Interviewer: Which surface does the binder cover on this target, a PadR family DNA-binding transcriptional regulator from Demequina?

The target sequence is MADLKEELSETMYCILLSLREERHGYGIIQHVADFTAGYVQIGAGTIYTSLKKLEHAGWIDRTRTEERRHYYVLTERGTRALAEQTRRIERLYAYGRGIA

The starting 88-residue minibinder is SEEEEEEEELEEELENQELSQQDQQDMVDFILDMYEQKKERRRRQGQQQQGRKFSADNLRFLKRALNSAVRRGDSATLFRLLRIVDRL

Predicted structure:
Amino acid sequence: MADLKEELSETMYCILLSLREERHGYGIIQHVADFTAGYVQIGAGTIYTSLKKLEHAGWIDRTRTEERRHYYVLTERGTRALAEQTRRIERLYAYGRGIA
Amino acid sequence: SEEEEEEEELEEELENQELSQQDQQDMVDFILDMYEQKKERRRRQGQQQQGRKFSADNLRFLKRALNSAVRRGDSATLFRLLRIVDRL
């Protein structure tokens, strides 16, 4: 799939990382800010459009709705896309540390 | 035939209208959930002065504005309301 070979933006990568466990939209924003110590702060418009894009691409699924709260989690396809980007980051990190 | 083509056009219009309304309802749900989460977060942080931003009157106004935008099919207003709530 051509979409699986494309690089993920930092924001999109962080969203996918957060969705290794089931989360809702605002919960993703909070979780990403927390695990990046505030370095990555996702705007509400960005999270809304990103979730629609990821769902359309089949990388995340909407698992349940609790009143107005929609929850999402990675699909198998999304998990593979996340793993591929992690490998790319590992190569850049190794080079930056002088290990390569 | 013309009759079959007219039925197909009507079905396409209904599907397009339904999809647009569903996407707008999803956005309304997101905006209202974000509003409640921000309200709760401000309360936990002891920012009681911010309670005026989250008054019952403001929530009712937000719901009316969201509903009006959905009835008009006004996605631009929905995005504006999303940005307003995001800044709270």
């Amino acid at each position: 799939m051509a979409d699986l070979k494309e690089e993920l933006s930092e924001t999109m990568y962080c969203i996918l990382l957060s969705l290794r466990e089931e989360r809702h939209g605002y919960g993703i924003i909070q979780h990403v800010a927390d695990f990046t110590a505030g370095y990555v702060q996702i705007g509400a418009g960005t999270i809304y459009t990103s979730l629609k894009k990821l769902e359309h691409a089949g990388w995340i699924d909407r698992t349940r709705t609790e009143e107005r709260r929609h929850y999402y989690v990675l699909t198998e396809r999304g998990t593979r896309a996340l793993a591929e980007q992690t490998r790319r980051i590992e190569r850049l990190y190794a080079y930056g540390r002088g290990i390569a | 035939s013309e009759e079959e083509e007219e039925e197909e056009e009507l079905e396409e219009e209904l599907e397009n209208q339904e999809l647009s309304q569903q996407d707008q309802q999803d956005m309304v749900d997101f905006i209202l959930d974000m509003y409640e989460q921000k309200k709760e977060r401000r309360r936990r942080q002891g920012q009681q002065q911010q309670g005026r931003k989250f008054s019952a009157d403001n929530l009712r106004f937000l719901k009316r504005a969201l509903n009006s935008a959905v009835r008009r099919g006004d996605s631009a207003t929905l995005f504006r309301l999303l940005r307003i709530v995001d800044r709270l």

Designer: Mainly through its second helix, it covers the target's helical face around Tyr26, Ala44, Tyr48 and Lys52, and a neighbouring strand and loop bearing Arg62, Arg68, Arg69 and His70. All structures and binding effects here are computed, not measured.

Interviewer: Each design is compared with the parent, the best so far. How would you classify the binder swap arginine 41 to glutamate?

Designer: As affinity-enhancing in the prediction, so it is kept. Arginine only grazes the target's Tyr26 and Gln30. Glutamate rests against Tyr26 and hydrogen-bonds to both, probably because its carboxylate suits these donors.

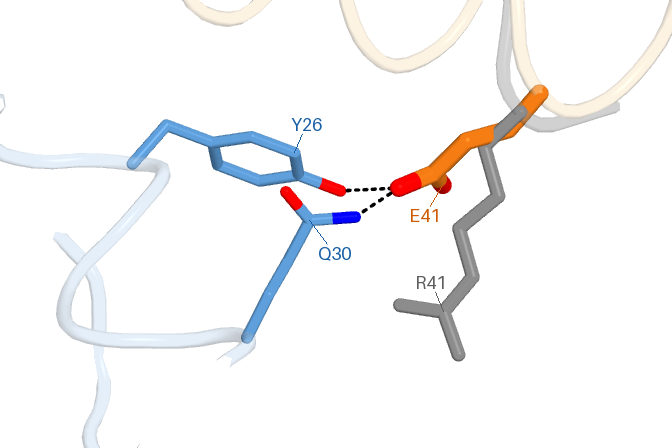
Arginine 41 to glutamate beside Tyr26 and Gln30, with the old side chain gray, the new orange and target residues blue. The close-ups each come from a single predicted structure, whose polar contacts are dashed; the discussion ignores those that don't recur across predictions.

Interviewer: I only want swaps that improve binding. Does glutamine 37 to methionine qualify?

Designer: It does; predicted binding rises, and methionine stays. Both residues lie against the target's His24 and Tyr26, but a flexible, nonpolar chain may suit those rings better than an amide.

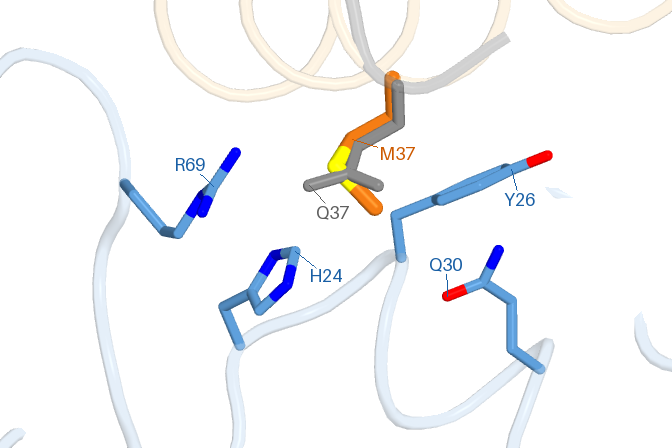
Glutamine 37 to methionine near target His24, Tyr26, Gln30 and Arg69.

Interviewer: Is leucine 10 to glycine an improvement or a regression?

Designer: Neither; it is predicted to perform on par, and the parent stands. This first-helix position loses its contact with the target's Thr49, which apparently matters little.

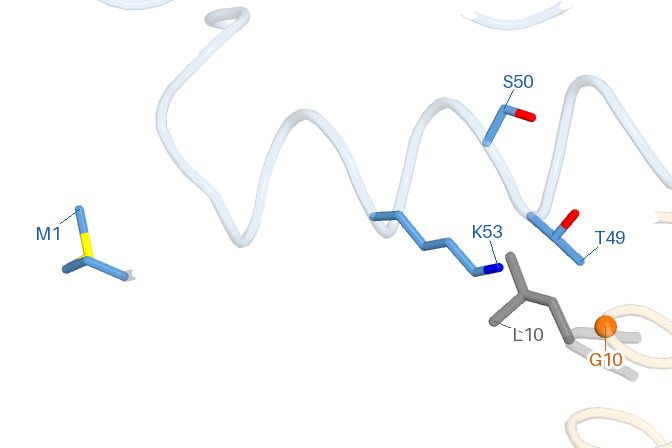
Leucine 10 to glycine near target Thr49, Ser50 and Lys53.

Interviewer: Does leucine 14 to glycine raise, lower or preserve binding?

Designer: It preserves predicted binding, so leucine remains. Contact with the target's Thr49 fades, though a new salt bridge from binder Glu13 to target Lys53 may compensate.

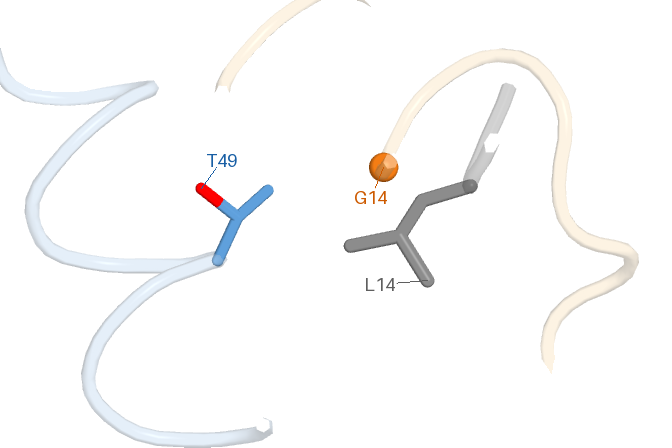
Leucine 14 to glycine beside target Thr49.

Interviewer: How does glutamate 6 to aspartate compare with the parent?

Designer: It matches closely in modelled affinity and is not adopted. Neither acid makes lasting contact with the target.

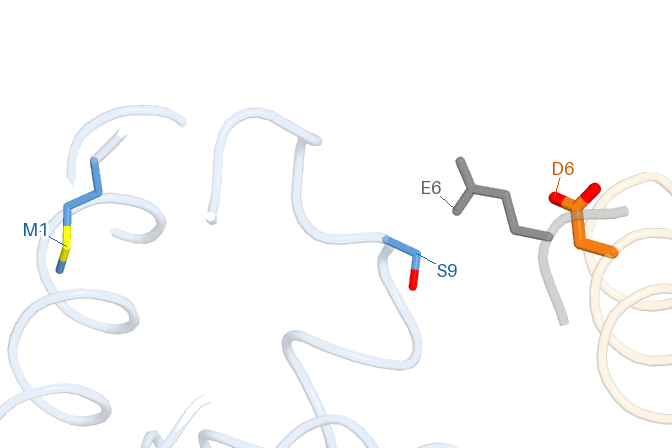
Glutamate 6 to aspartate with target Met1 and Ser9.

Interviewer: Does aspartate 29 to asparagine reduce binding?

Designer: Yes, predicted binding falls sharply. Asparagine still touches the target's Arg68 but loses the hydrogen bond to His70. The two side chains are similar in size, so this basic patch probably wants the negative charge.

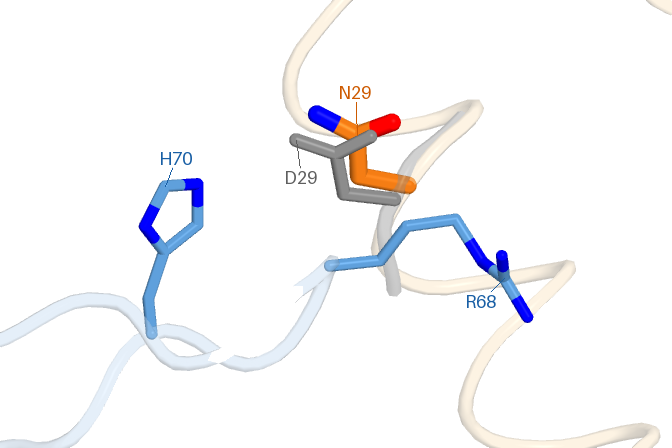
Aspartate 29 to asparagine beside target Arg68 and His70.

Interviewer: How would you classify glutamine 17 to glutamate with methionine 27 to phenylalanine?

Designer: As affinity-reducing in the model. Position 17, in a loop, stays clear of the target, and phenylalanine meets target Tyr48 as methionine does. Binder Asp26, however, loses its salt bridge to target Lys52. The rigid ring may disturb its neighbour, but either swap could be responsible.

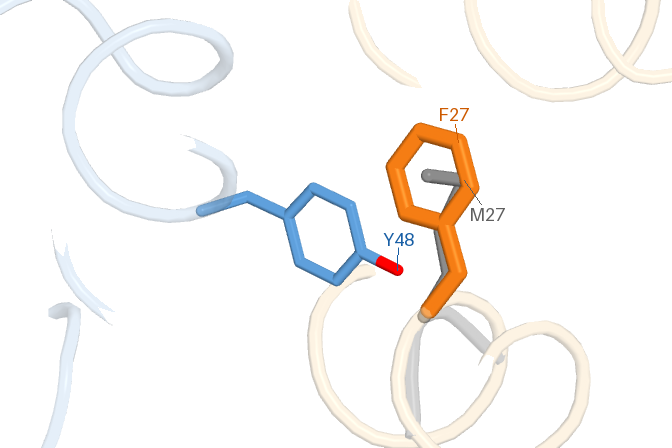
Methionine 27 to phenylalanine beside target Tyr48.

Interviewer: Does methionine 27 to leucine with glycine 51 to isoleucine qualify as a gain?

Designer: It does; predicted binding rises, and both enter the parent. Leucine keeps the contact with target Tyr48, while position 51, in the third helix, stays off the interface. Leucine might fit more snugly, or replacing glycine might steady that helix; the contacts don't settle it.

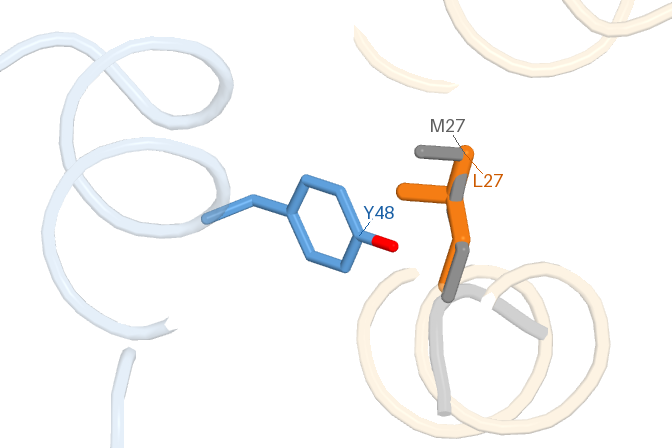
Methionine 27 to leucine beside target Tyr48.

Interviewer: Is valine 28 to alanine a step forward or back?

Designer: A step back, by prediction. Valine has no lasting target contact, and alanine only brushes target Arg68. Other contacts shift: binder Glu41 loses its hydrogen bond to target Tyr26, and binder Phe79 leaves target Tyr48. Valine may help position the helix.

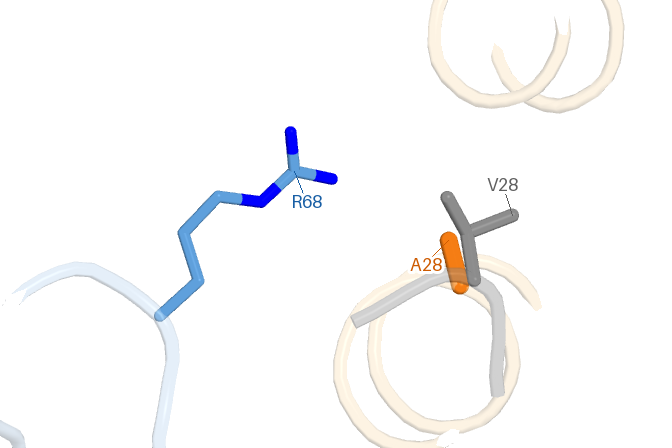
Valine 28 to alanine near target Arg68.

Interviewer: What does leucine 14 to phenylalanine with aspartate 29 to glutamate do to binding?

Designer: The pair is predicted to lower it. Phenylalanine touches the target's Lys52 as well as Thr49. Glutamate keeps the hydrogen bond to target His70 but lacks the salt bridge to Arg68 that aspartate makes in this parent. Length may matter alongside charge, though the swaps aren't separated.

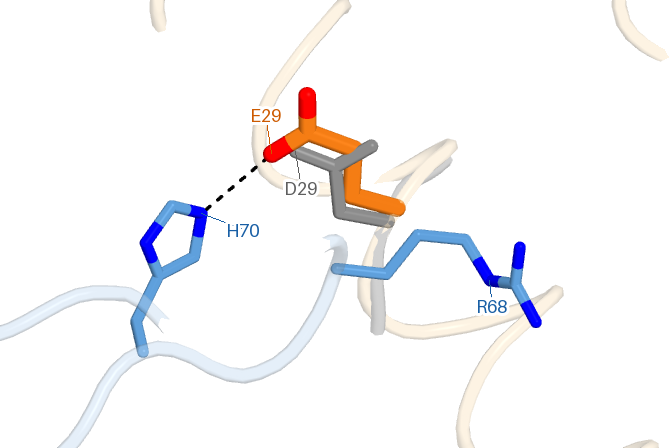
Aspartate 29 to glutamate beside target Arg68 and His70.

Interviewer: How does aspartate 26 to glutamate measure up?

Designer: It falls short of the parent in predicted affinity. The salt bridges to the target's Lys52 and Arg62 survive, and a contact with His70 appears, so the contacts don't explain the drop. Perhaps the longer chain costs more to hold still.

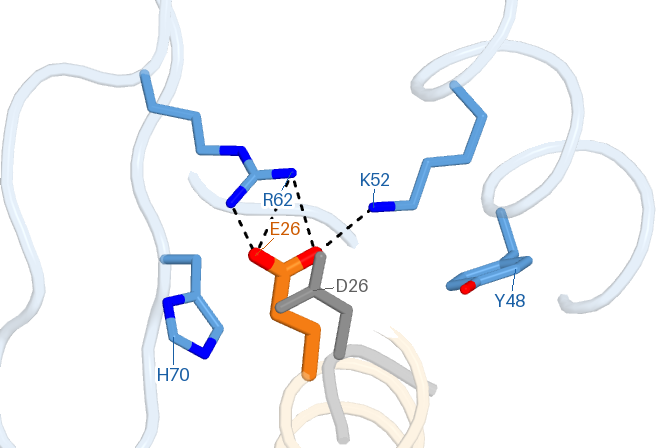
Aspartate 26 to glutamate among target Tyr48, Lys52, Arg62 and His70.

Interviewer: Does aspartate 23 to leucine with aspartate 33 to asparagine reduce binding?

Designer: Yes, by a large predicted margin. Position 23 keeps its backbone hydrogen bond to target Tyr48 but loses the salt bridge to Lys52. Position 33 loses its salt bridge to target Arg69 and its hydrogen bond to His24. Removing acids from a basic surface is the likely cause, though each one's share is unknown.

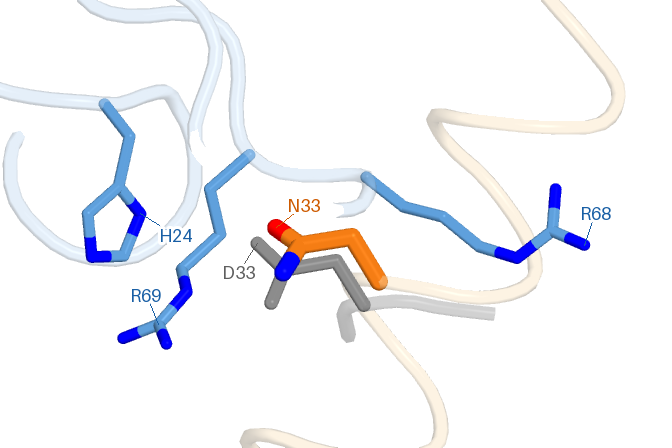
Aspartate 33 to asparagine near target His24, Arg68 and Arg69.

Interviewer: Where would you class phenylalanine 30 to isoleucine with aspartate 86 to phenylalanine?

Designer: As affinity-reducing, according to the model. Phe30 nestles among the target's Gly25, Ala44, Ile47 and Tyr48, whereas isoleucine reaches only Tyr48. The new ring at 86, in the fifth helix, adds target Gly43 to its Ala44 contact. An underfilled pocket at 30 is plausible, but either swap may contribute.

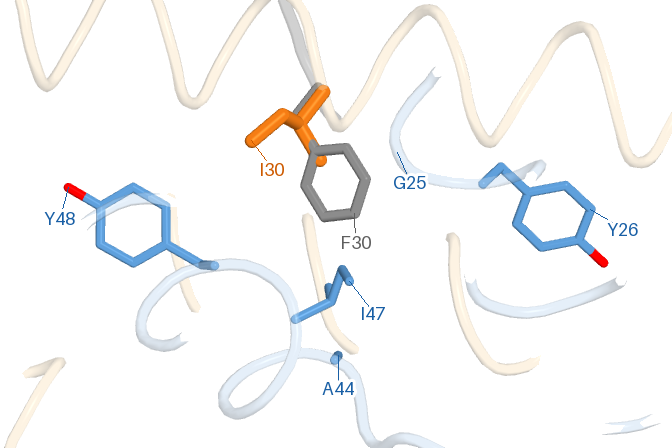
Phenylalanine 30 to isoleucine among target Gly25, Tyr26, Ala44, Ile47 and Tyr48.

Interviewer: Does aspartate 33 to glutamate with methionine 34 to valine make the cut?

Designer: It does; predicted binding goes up, and both are carried forward. Glutamate gives up the salt bridge to target Arg69, keeps the hydrogen bond to His24, and adds hydrogen bonds to the backbone of Gly25 and Tyr26. Valine keeps target Tyr26 but loses Ala44. The longer acid's reach may help, possibly with valine making room, so the credit belongs to the pair.

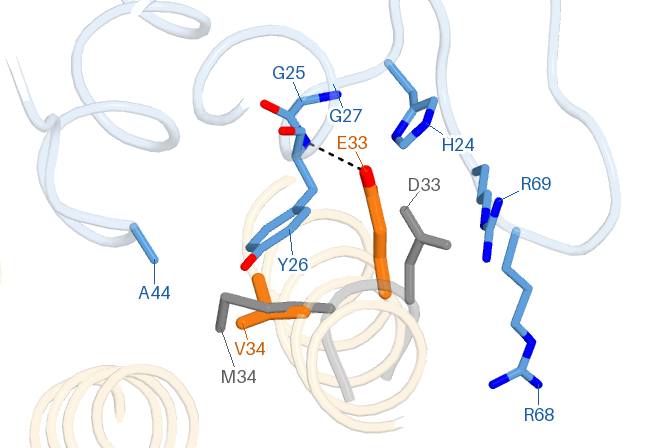
Aspartate 33 to glutamate and methionine 34 to valine near target His24, Gly25, Tyr26, Ala44 and Arg69.

Interviewer: Is leucine 10 to phenylalanine with phenylalanine 30 to tyrosine an improvement or a regression?

Designer: A large predicted regression, although contacts grow. Phe10 lies against the target's Thr49 and Lys53, and Tyr30 keeps the pocket contacts while hydrogen-bonding to target Ala44's backbone. Burying a hydroxyl might cost more than that bond returns, but the ring at 10 could also be to blame.

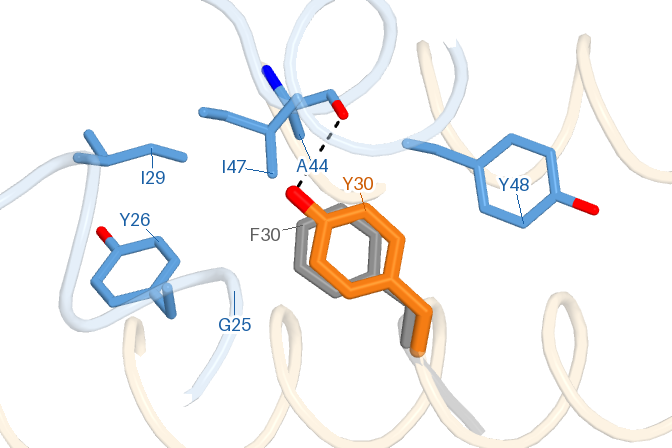
Phenylalanine 30 to tyrosine among target Gly25, Ala44, Ile47 and Tyr48.

Interviewer: Does methionine 37 to tyrosine raise, lower or preserve binding?

Designer: It lowers predicted binding. Tyrosine keeps the target's Tyr26 and hydrogen-bonds to Gln30, but leaves His24. Methionine, which also beats glutamine, seems to combine the nonpolar character and flexibility this spot favors.

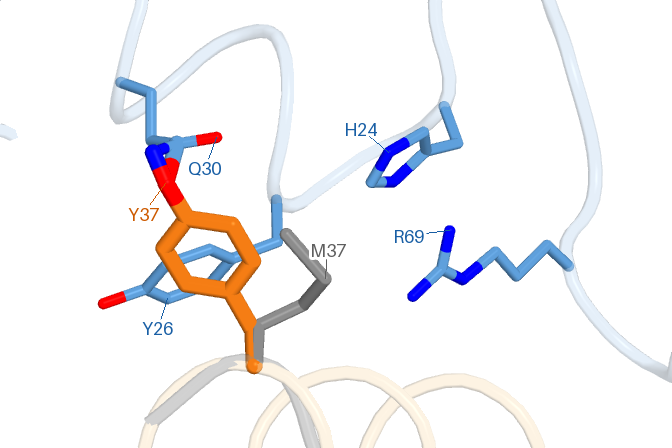
Methionine 37 to tyrosine near target His24, Tyr26, Gln30 and Arg69.

Interviewer: Which design comes out best overall?

Designer: The one carrying Leu27, Glu33, Val34, Met37, Glu41 and Ile51. It is predicted to bind far better than the start, with a confidently modelled interface.

Its sequence is SEEEEEEEELEEELENQELSQQDQQDLVDFILEVYEMKKEERRRQGQQQQIRKFSADNLRFLKRALNSAVRRGDSATLFRLLRIVDRL

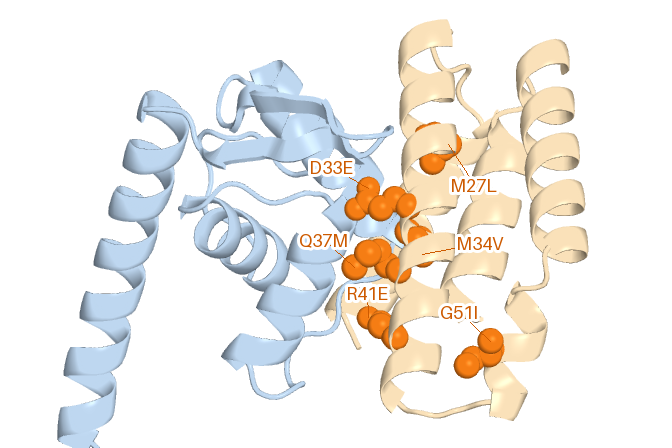
The final complex, with the target pale blue, the binder pale orange and side chains that differ from the start as orange spheres.

Interviewer: What does this target want from a binder?

Designer: The predictions favor a second helix with a nonpolar centre and acidic edges. Binder Phe30 fills the pocket by target Ala44 and Ile47, Leu27 meets target Tyr48, and Val34 and Met37 cover target Tyr26. The binder's fifth helix adds Phe79, Leu82 and Asp86.

Short acids are favored at binder positions 23, 26 and 29, facing target Lys52, Arg62, Arg68 and His70. Glutamate suits 33, alongside Val34, where it reaches the target backbone, and 41, where it meets target Tyr26 and Gln30. The first helix seems to contribute little.

The predictions argue against neutralizing the acids at 23, 29 and 33, lengthening those at 26 and 29, trimming Val28, replacing Phe30, or putting rings at 27 or 37, though several of those warnings rest on paired swaps. Extra contacts alone don't guarantee better predicted binding.